Nanobody swaps against a bacterial DUF4440 domain-containing protein

Target sequence: MIAHSPEHAVELLDRAFNERDIDTVMSFYEDTAVVVTEPGKAVCGRAQLLEFFERAMKSGASATQLKSRVFEADGIALFLSRWTLEYKESNGEVATRQLVATTVFRKQPGGGWKVLIDNSLGPLVLDA

Starting nanobody: EVQLVESGGGLVQAGGSLRLSCVASGITHDLYFMAWYRQPPGNERDWVATIYDDDTNYADSVKGRFTVSRDNAKNTLYLQMNSLEPEDTATYYCWDFFDLIWGQGTLVTVSS

In silico complex, binder last:
Amino acid sequence: MIAHSPEHAVELLDRAFNERDIDTVMSFYEDTAVVVTEPGKAVCGRAQLLEFFERAMKSGASATQLKSRVFEADGIALFLSRWTLEYKESNGEVATRQLVATTVFRKQPGGGWKVLIDNSLGPLVLDA
Amino acid sequence: EVQLVESGGGLVQAGGSLRLSCVASGITHDLYFMAWYRQPPGNERDWVATIYDDDTNYADSVKGRFTVSRDNAKNTLYLQMNSLEPEDTATYYCWDFFDLIWGQGTLVTVSS
């Protein structure tokens, strides 16, 4: 599956994540991609990314984009978005959190877009 | 209003153990996504450990020595620190993802 723009890549990524399609999610990340998981913490490498996404999917988390802006130069795109994280608490109730993400995409030689840096916490990383 | 209060810090000799507590007050949700950080004197806060639902994860520097746990009935997050080293000297903070708040910190000093 090929993303024709950074916005399209996020749309496909969110759908795949929410459908628990781990293989499709992983296909949108470069082998060297960095994913911020907590303030001041990031993971890199296919095994660590796989473990992170499997854990996030197991928890029942889901993501919805609310508003975004994209800035592109030289095959690199900075994606900024306001997004909602939903998760299920132990009592079965759904809780939500609204966040700001900053994500860097890179255009691939074959014409698609993949994630290079995924910071779903945005400016919260500065609190560490 | 949610508040986090850490306790259990103090002076300990290298090789010793401490158990830190982080009590959440005013909470209306489970302690589902919680973390411990530490700030060595004069440095930035470093991630130490995370508990996310039933899963735990640790910084390489503390693996095998530190254990994070929680008791939702007491609204308390714990950090058991064993085999302490002088490099573990720091102010330790707990962090609540969903309320986006930090505790005030508790100082741990490990003497050689």

The site spanned a strand and loop around target Glu38 and Pro39, a helix bearing Arg55 and Ser59, strands bearing Leu85, Tyr87 and Arg97, and the C-terminal end. Numbering runs sequentially along each chain, without an antibody scheme. All structures and outcomes here were model predictions, untested by experiment. Each trial was compared with the parent, the best design up to that point.

Trial 1. D99E lengthened a CDR3 aspartate that only grazed target Arg97. The binder was predicted to bind more strongly, and this became the parent. Glu99 formed a salt bridge with Arg97, probably because its extra methylene brought the charge within reach.

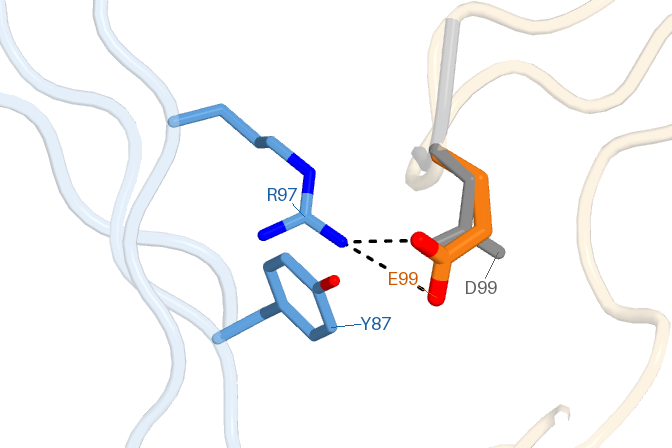
D99E near target Tyr87 and Arg97, with the old binder overlaid on the new pose, the old side chain gray, the new one orange and target residues blue. Dashes in these pictures mark polar contacts in a single prediction; the text goes by what most predictions agree on, which may be fewer bonds.

Trial 2. L100S replaced a CDR3 leucine that lay against target Arg97, Leu99 and Leu124. Predicted affinity worsened sharply. No reliable pose emerged, and small, polar serine presumably could not cover this largely hydrophobic patch.

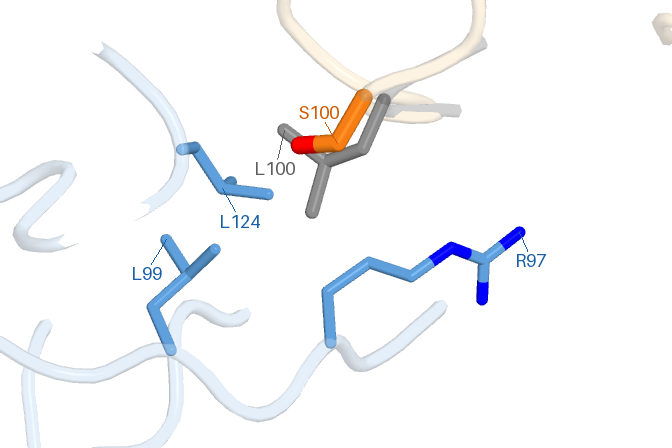
L100S beside target Arg97, Leu99 and Leu124.

Trial 3. W95H changed the CDR3 tryptophan resting on target Glu38 and Pro39. The predicted call was much reduced binding. The variant could not be placed with confidence. Proline stacks well on a broad aromatic face, and histidine's smaller, more polar ring likely offered too little.

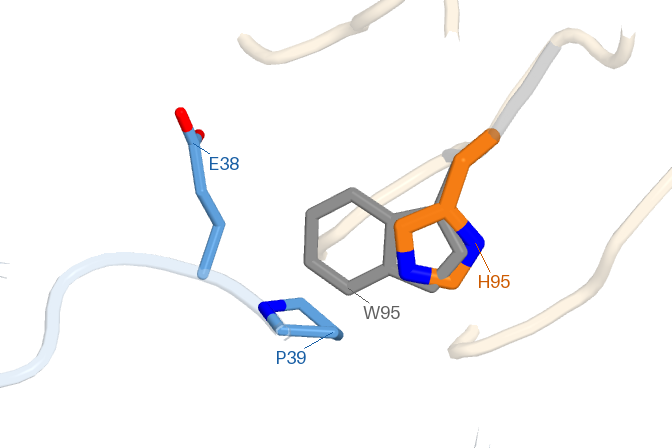
W95H overlaid on the parent's pose, near target Glu38 and Pro39.

Trial 4. Y32F, F97Y and F98N came together. In CDR1, Tyr32 had touched target Ser59. In CDR3, both phenylalanines met target Leu85, and Phe98 also reached target Tyr87 and made a backbone hydrogen bond to target Arg97. With these swaps, the binder was expected to bind far less avidly. Its pose was uncertain. Added polarity near Leu85 was a plausible cause, but no swap was tested alone.

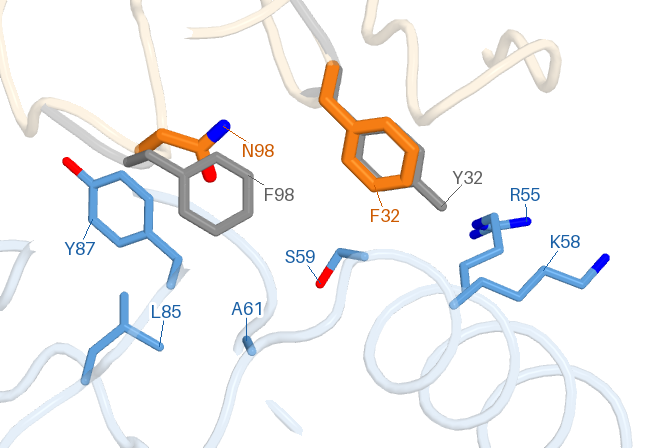
F98N and Y32F overlaid on the parent's pose, near target Arg55, Ser59, Leu85 and Tyr87.

Trial 5. N57Y enlarged a CDR2 asparagine that just brushed target Lys41. Relative to the parent, computed affinity was greatly lowered. No dependable pose was found, and so faint an original contact did not explain why.

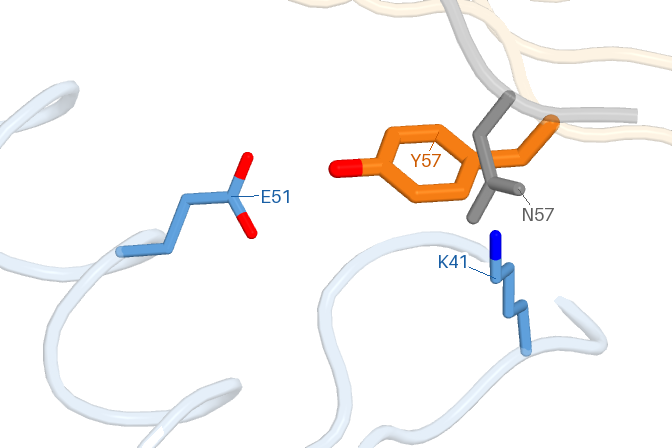
N57Y beside target Lys41 and Glu51.

Trial 6. T50R replaced a CDR2 threonine that touched and hydrogen-bonded to target Glu38. Predicted binding went up a great deal, and this became the parent. Arg50 formed a salt bridge with Glu38 and a hydrogen bond to target Thr37, while binder Phe33 and Tyr52 gained contacts with target Phe52. A long, positive side chain apparently suited this acidic spot.

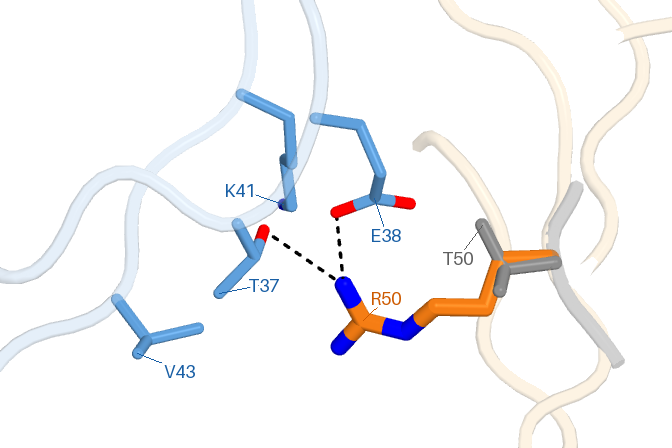
T50R among target Thr37, Glu38, Lys41 and Val43.

Trial 7. Y52L altered the CDR2 tyrosine that packed against target Phe52 and Arg55 and hydrogen-bonded to the backbone of target Phe52 and Ala56. The binder was predicted to bind about as strongly, so the parent stayed. Leu52 kept the packing without the hydrogen bonds, suggesting that they added little.

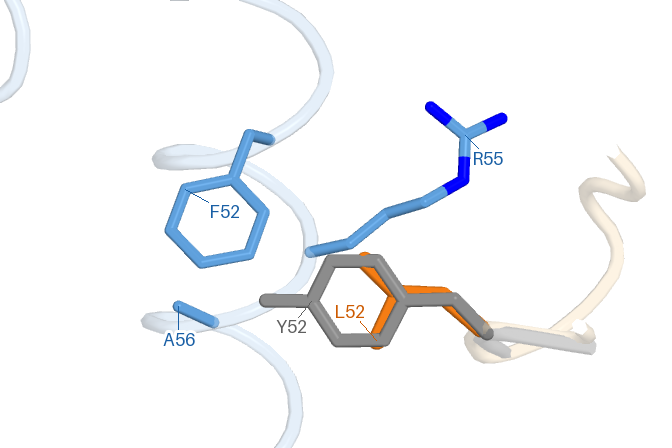
Y52L beside target Phe52, Arg55 and Ala56.

Trial 8. Y32V shrank the CDR1 tyrosine, which now lay along target Arg55 and Ser59 and hydrogen-bonded to the Arg55 backbone. Modelled affinity worsened greatly. Val32 made no lasting contact, probably being too short to reach the helix.

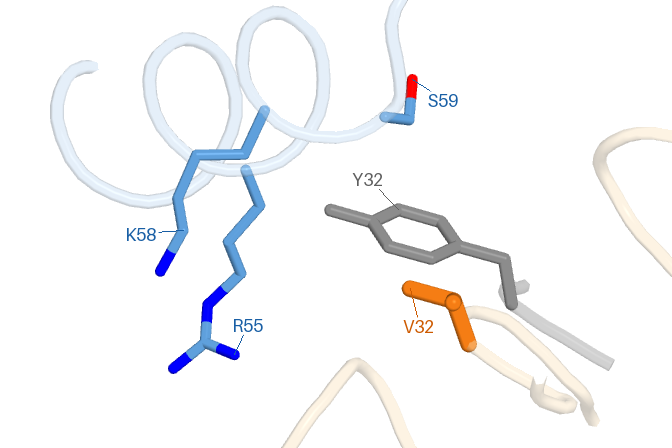
Y32V near target Arg55, Lys58 and Ser59.

Trial 9. Y52F removed the hydroxyl through which binder Tyr52 bonded to the backbone of target Phe52 and Ala56. The prediction was essentially no effect on binding, and the parent stayed. The new ring packed against target Phe52, Arg55 and Ala56, so nonpolar bulk again seemed sufficient.

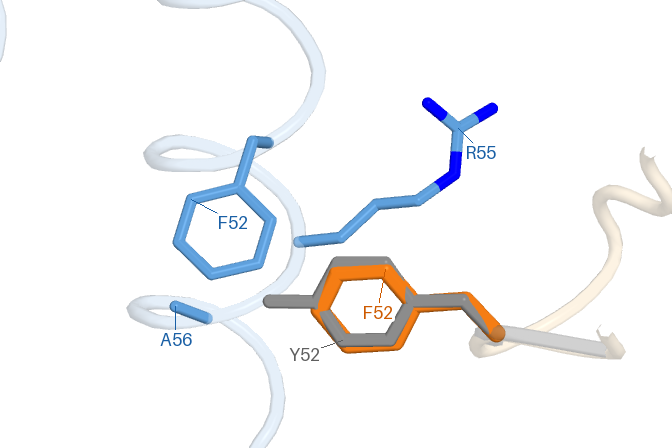
Y52F beside target Phe52, Arg55 and Ala56.

Trial 10. F33I replaced a CDR1 ring set against target Thr37, Glu38 and Phe52. With it, the binder was expected to bind much less avidly. Ile33 only skimmed target Ser59, and binder Tyr32 and Tyr52 lost their hydrogen bonds to the helix backbone. The flat ring may have both filled this space and positioned its neighbours.

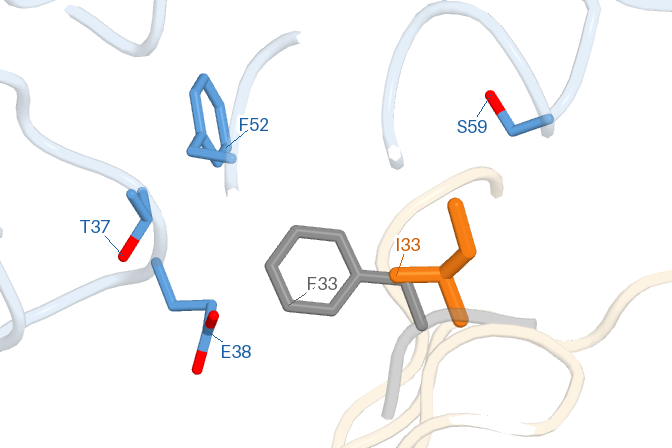
F33I among target Thr37, Glu38, Phe52 and Ser59.

Trial 11. D54W replaced a CDR2 aspartate that formed a salt bridge with target Arg55. Computed affinity was lowered far below the parent's. Trp54 found no stable contact, so the charge pair was likely lost with nothing in return.

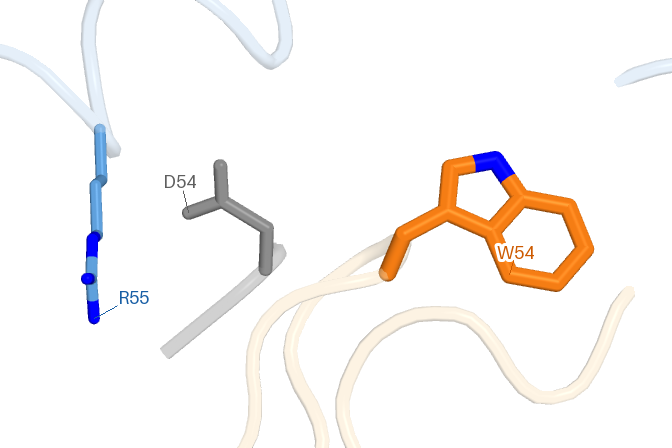
D54W near target Arg55.

Trial 12. Y52G removed the binder side chain that had packed against target Phe52 and Arg55 and bonded to the helix backbone. Predicted binding went down steeply. Gly52 held no consistent contact, and binder Tyr32 and Arg50 each lost a hydrogen bond, although new salt bridges appeared nearby. Since leucine and phenylalanine were tolerated, missing bulk was the likely cause.

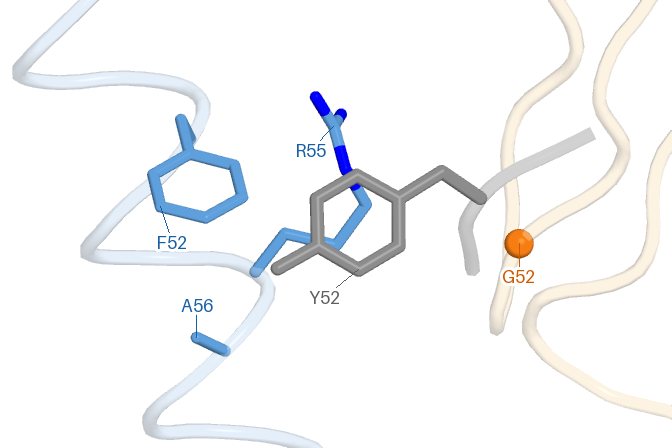
Y52G beside target Phe52, Arg55 and Ala56.

Trial 13. W95R put a positive charge in place of the tryptophan covering target Glu38 and Pro39. The binder was predicted to bind far less strongly. No convincing pose resulted, despite the nearby acid. As with histidine, the loss of the broad ring probably mattered most.

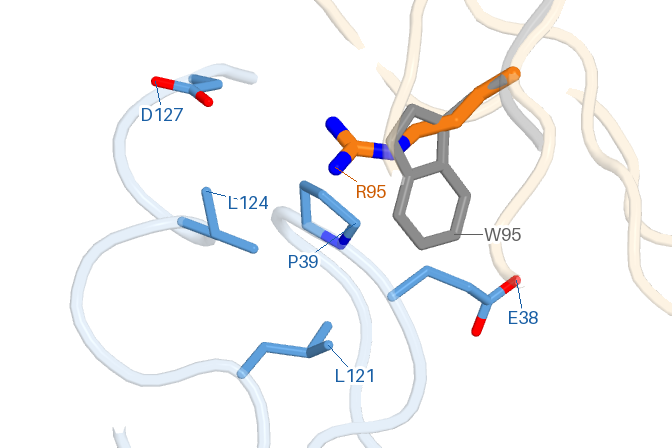
W95R overlaid on the parent's pose, near target Glu38, Pro39, Leu121, Leu124 and Asp127.

Trial 14. D54T exchanged the aspartate paired with target Arg55 for a small, neutral residue. Predicted affinity worsened markedly. The pose was unreliable. With both a large and a small replacement faring poorly, aspartate's charge or its role in shaping the loop seemed important.

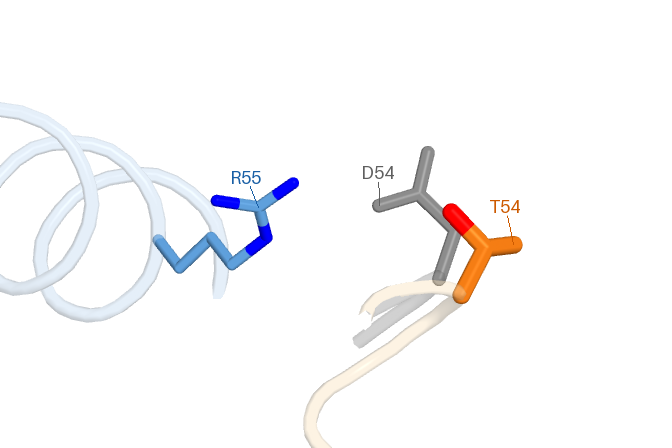
D54T overlaid on the parent's pose, near target Arg55.

Trial 15. D30G, Y32F and Y52L came together. Asp30 in CDR1 had no persistent contact, Tyr32 touched target Arg55 and Ser59, and Tyr52 touched target Phe52 and Arg55, both tyrosines also bonding to the helix backbone. The predicted call was enhanced binding, and all three swaps entered the parent. Gly30 stayed clear of the target, Phe32 lay against target Lys58 and Ser59, and Leu52 kept the packing. Binder Asp53 gained a salt bridge with target Arg55 as Asp54 lost its own, so that particular bridge was apparently replaceable. Y52L alone had been neutral, but the gain could not be assigned to any one swap.

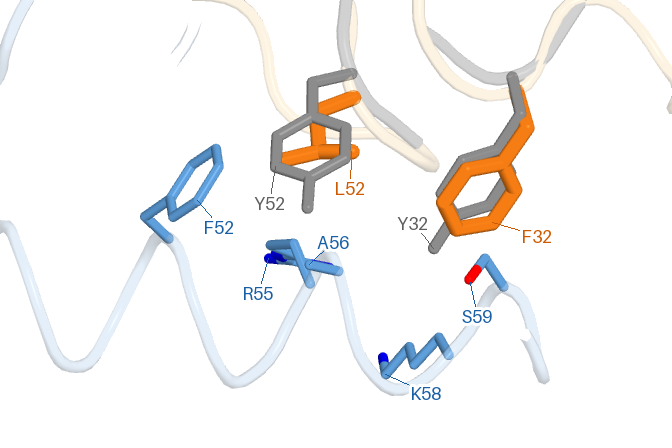
Y32F and Y52L along target Phe52, Arg55, Ala56, Lys58 and Ser59.

Trial 16. D55Y replaced a CDR2 aspartate that touched target Arg55 and sat near the like charge of target Glu51. With it, the binder was expected to bind much as before, and the parent stayed. Tyr55 packed against both and hydrogen-bonded to Glu51. The improved contacts did not explain the unchanged outcome.

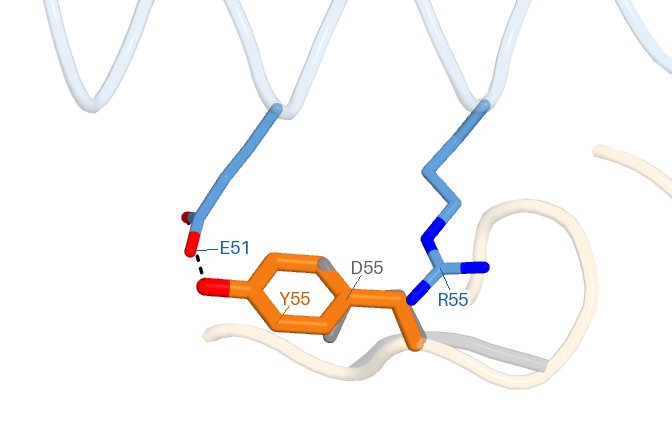
D55Y beside target Glu51 and Arg55.

Trial 17. R50M replaced the arginine bonded to target Thr37 and Glu38 with a long, neutral side chain. Relative to the parent, modelled affinity was greatly lowered. Met50 still touched Glu38 but made neither the salt bridge nor the hydrogen bond, so arginine's charged tip, more than its length, likely explained its value.

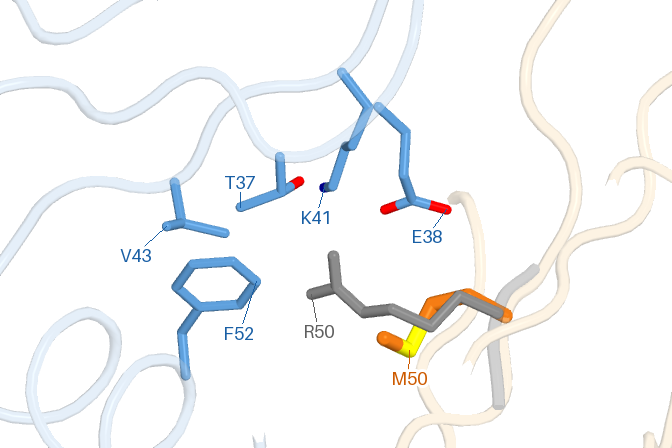
R50M among target Thr37, Glu38, Lys41, Val43 and Phe52.

Trial 18. D53F, D55P and F98Q came together. Binder Asp53 had formed salt bridges with target Arg55 and Lys58, Asp55 had touched target Arg55, and Phe98 had covered target Ser59, Ala61, Leu85 and Tyr87. Predicted binding went down sharply. No trustworthy pose remained. Lost charge pairs, a proline-constrained loop or the missing ring could each have contributed.

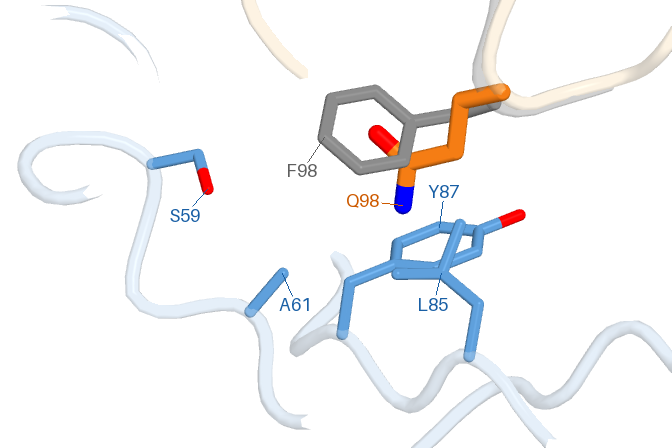
F98Q overlaid on the parent's pose, near target Ser59, Ala61, Leu85 and Tyr87.

The best design came from trial 15 and carried D30G, Y32F, T50R, Y52L and D99E. It had a confidently modelled interface and was predicted to bind far better than the start.

Final nanobody: EVQLVESGGGLVQAGGSLRLSCVASGITHGLFFMAWYRQPPGNERDWVARILDDDTNYADSVKGRFTVSRDNAKNTLYLQMNSLEPEDTATYYCWDFFELIWGQGTLVTVSS

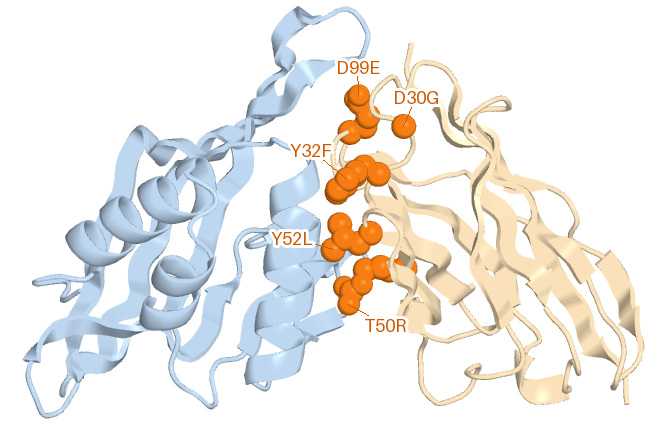
The final complex, with the target pale blue, the binder pale orange and side chains differing from the start as orange spheres.

For this target, the predictions favored complementary charges with enough reach: binder Arg50 against target Glu38, and binder Glu99 against target Arg97. They also favored keeping Asp54 in CDR2, where neighbouring Asp53 paired with target Arg55 and Lys58.

Around those charges, they favored large, mostly nonpolar binder side chains: Trp95 over target Pro39, Phe33 against target Glu38 and Phe52, and Leu100 on target Leu99 and Leu124. Position 32 did best with an aromatic ring against the helix, while position 52 accepted tyrosine, phenylalanine or leucine, and position 55 aspartate or tyrosine. Phe97 and Phe98 near target Leu85 seemed worth keeping, though they were changed only in combined swaps.

The predictions argued against shrinking binder positions 32, 33 or 52 too far, putting polar residues at 95 or 100, removing the charge at 50 or 54, and placing tyrosine at 57.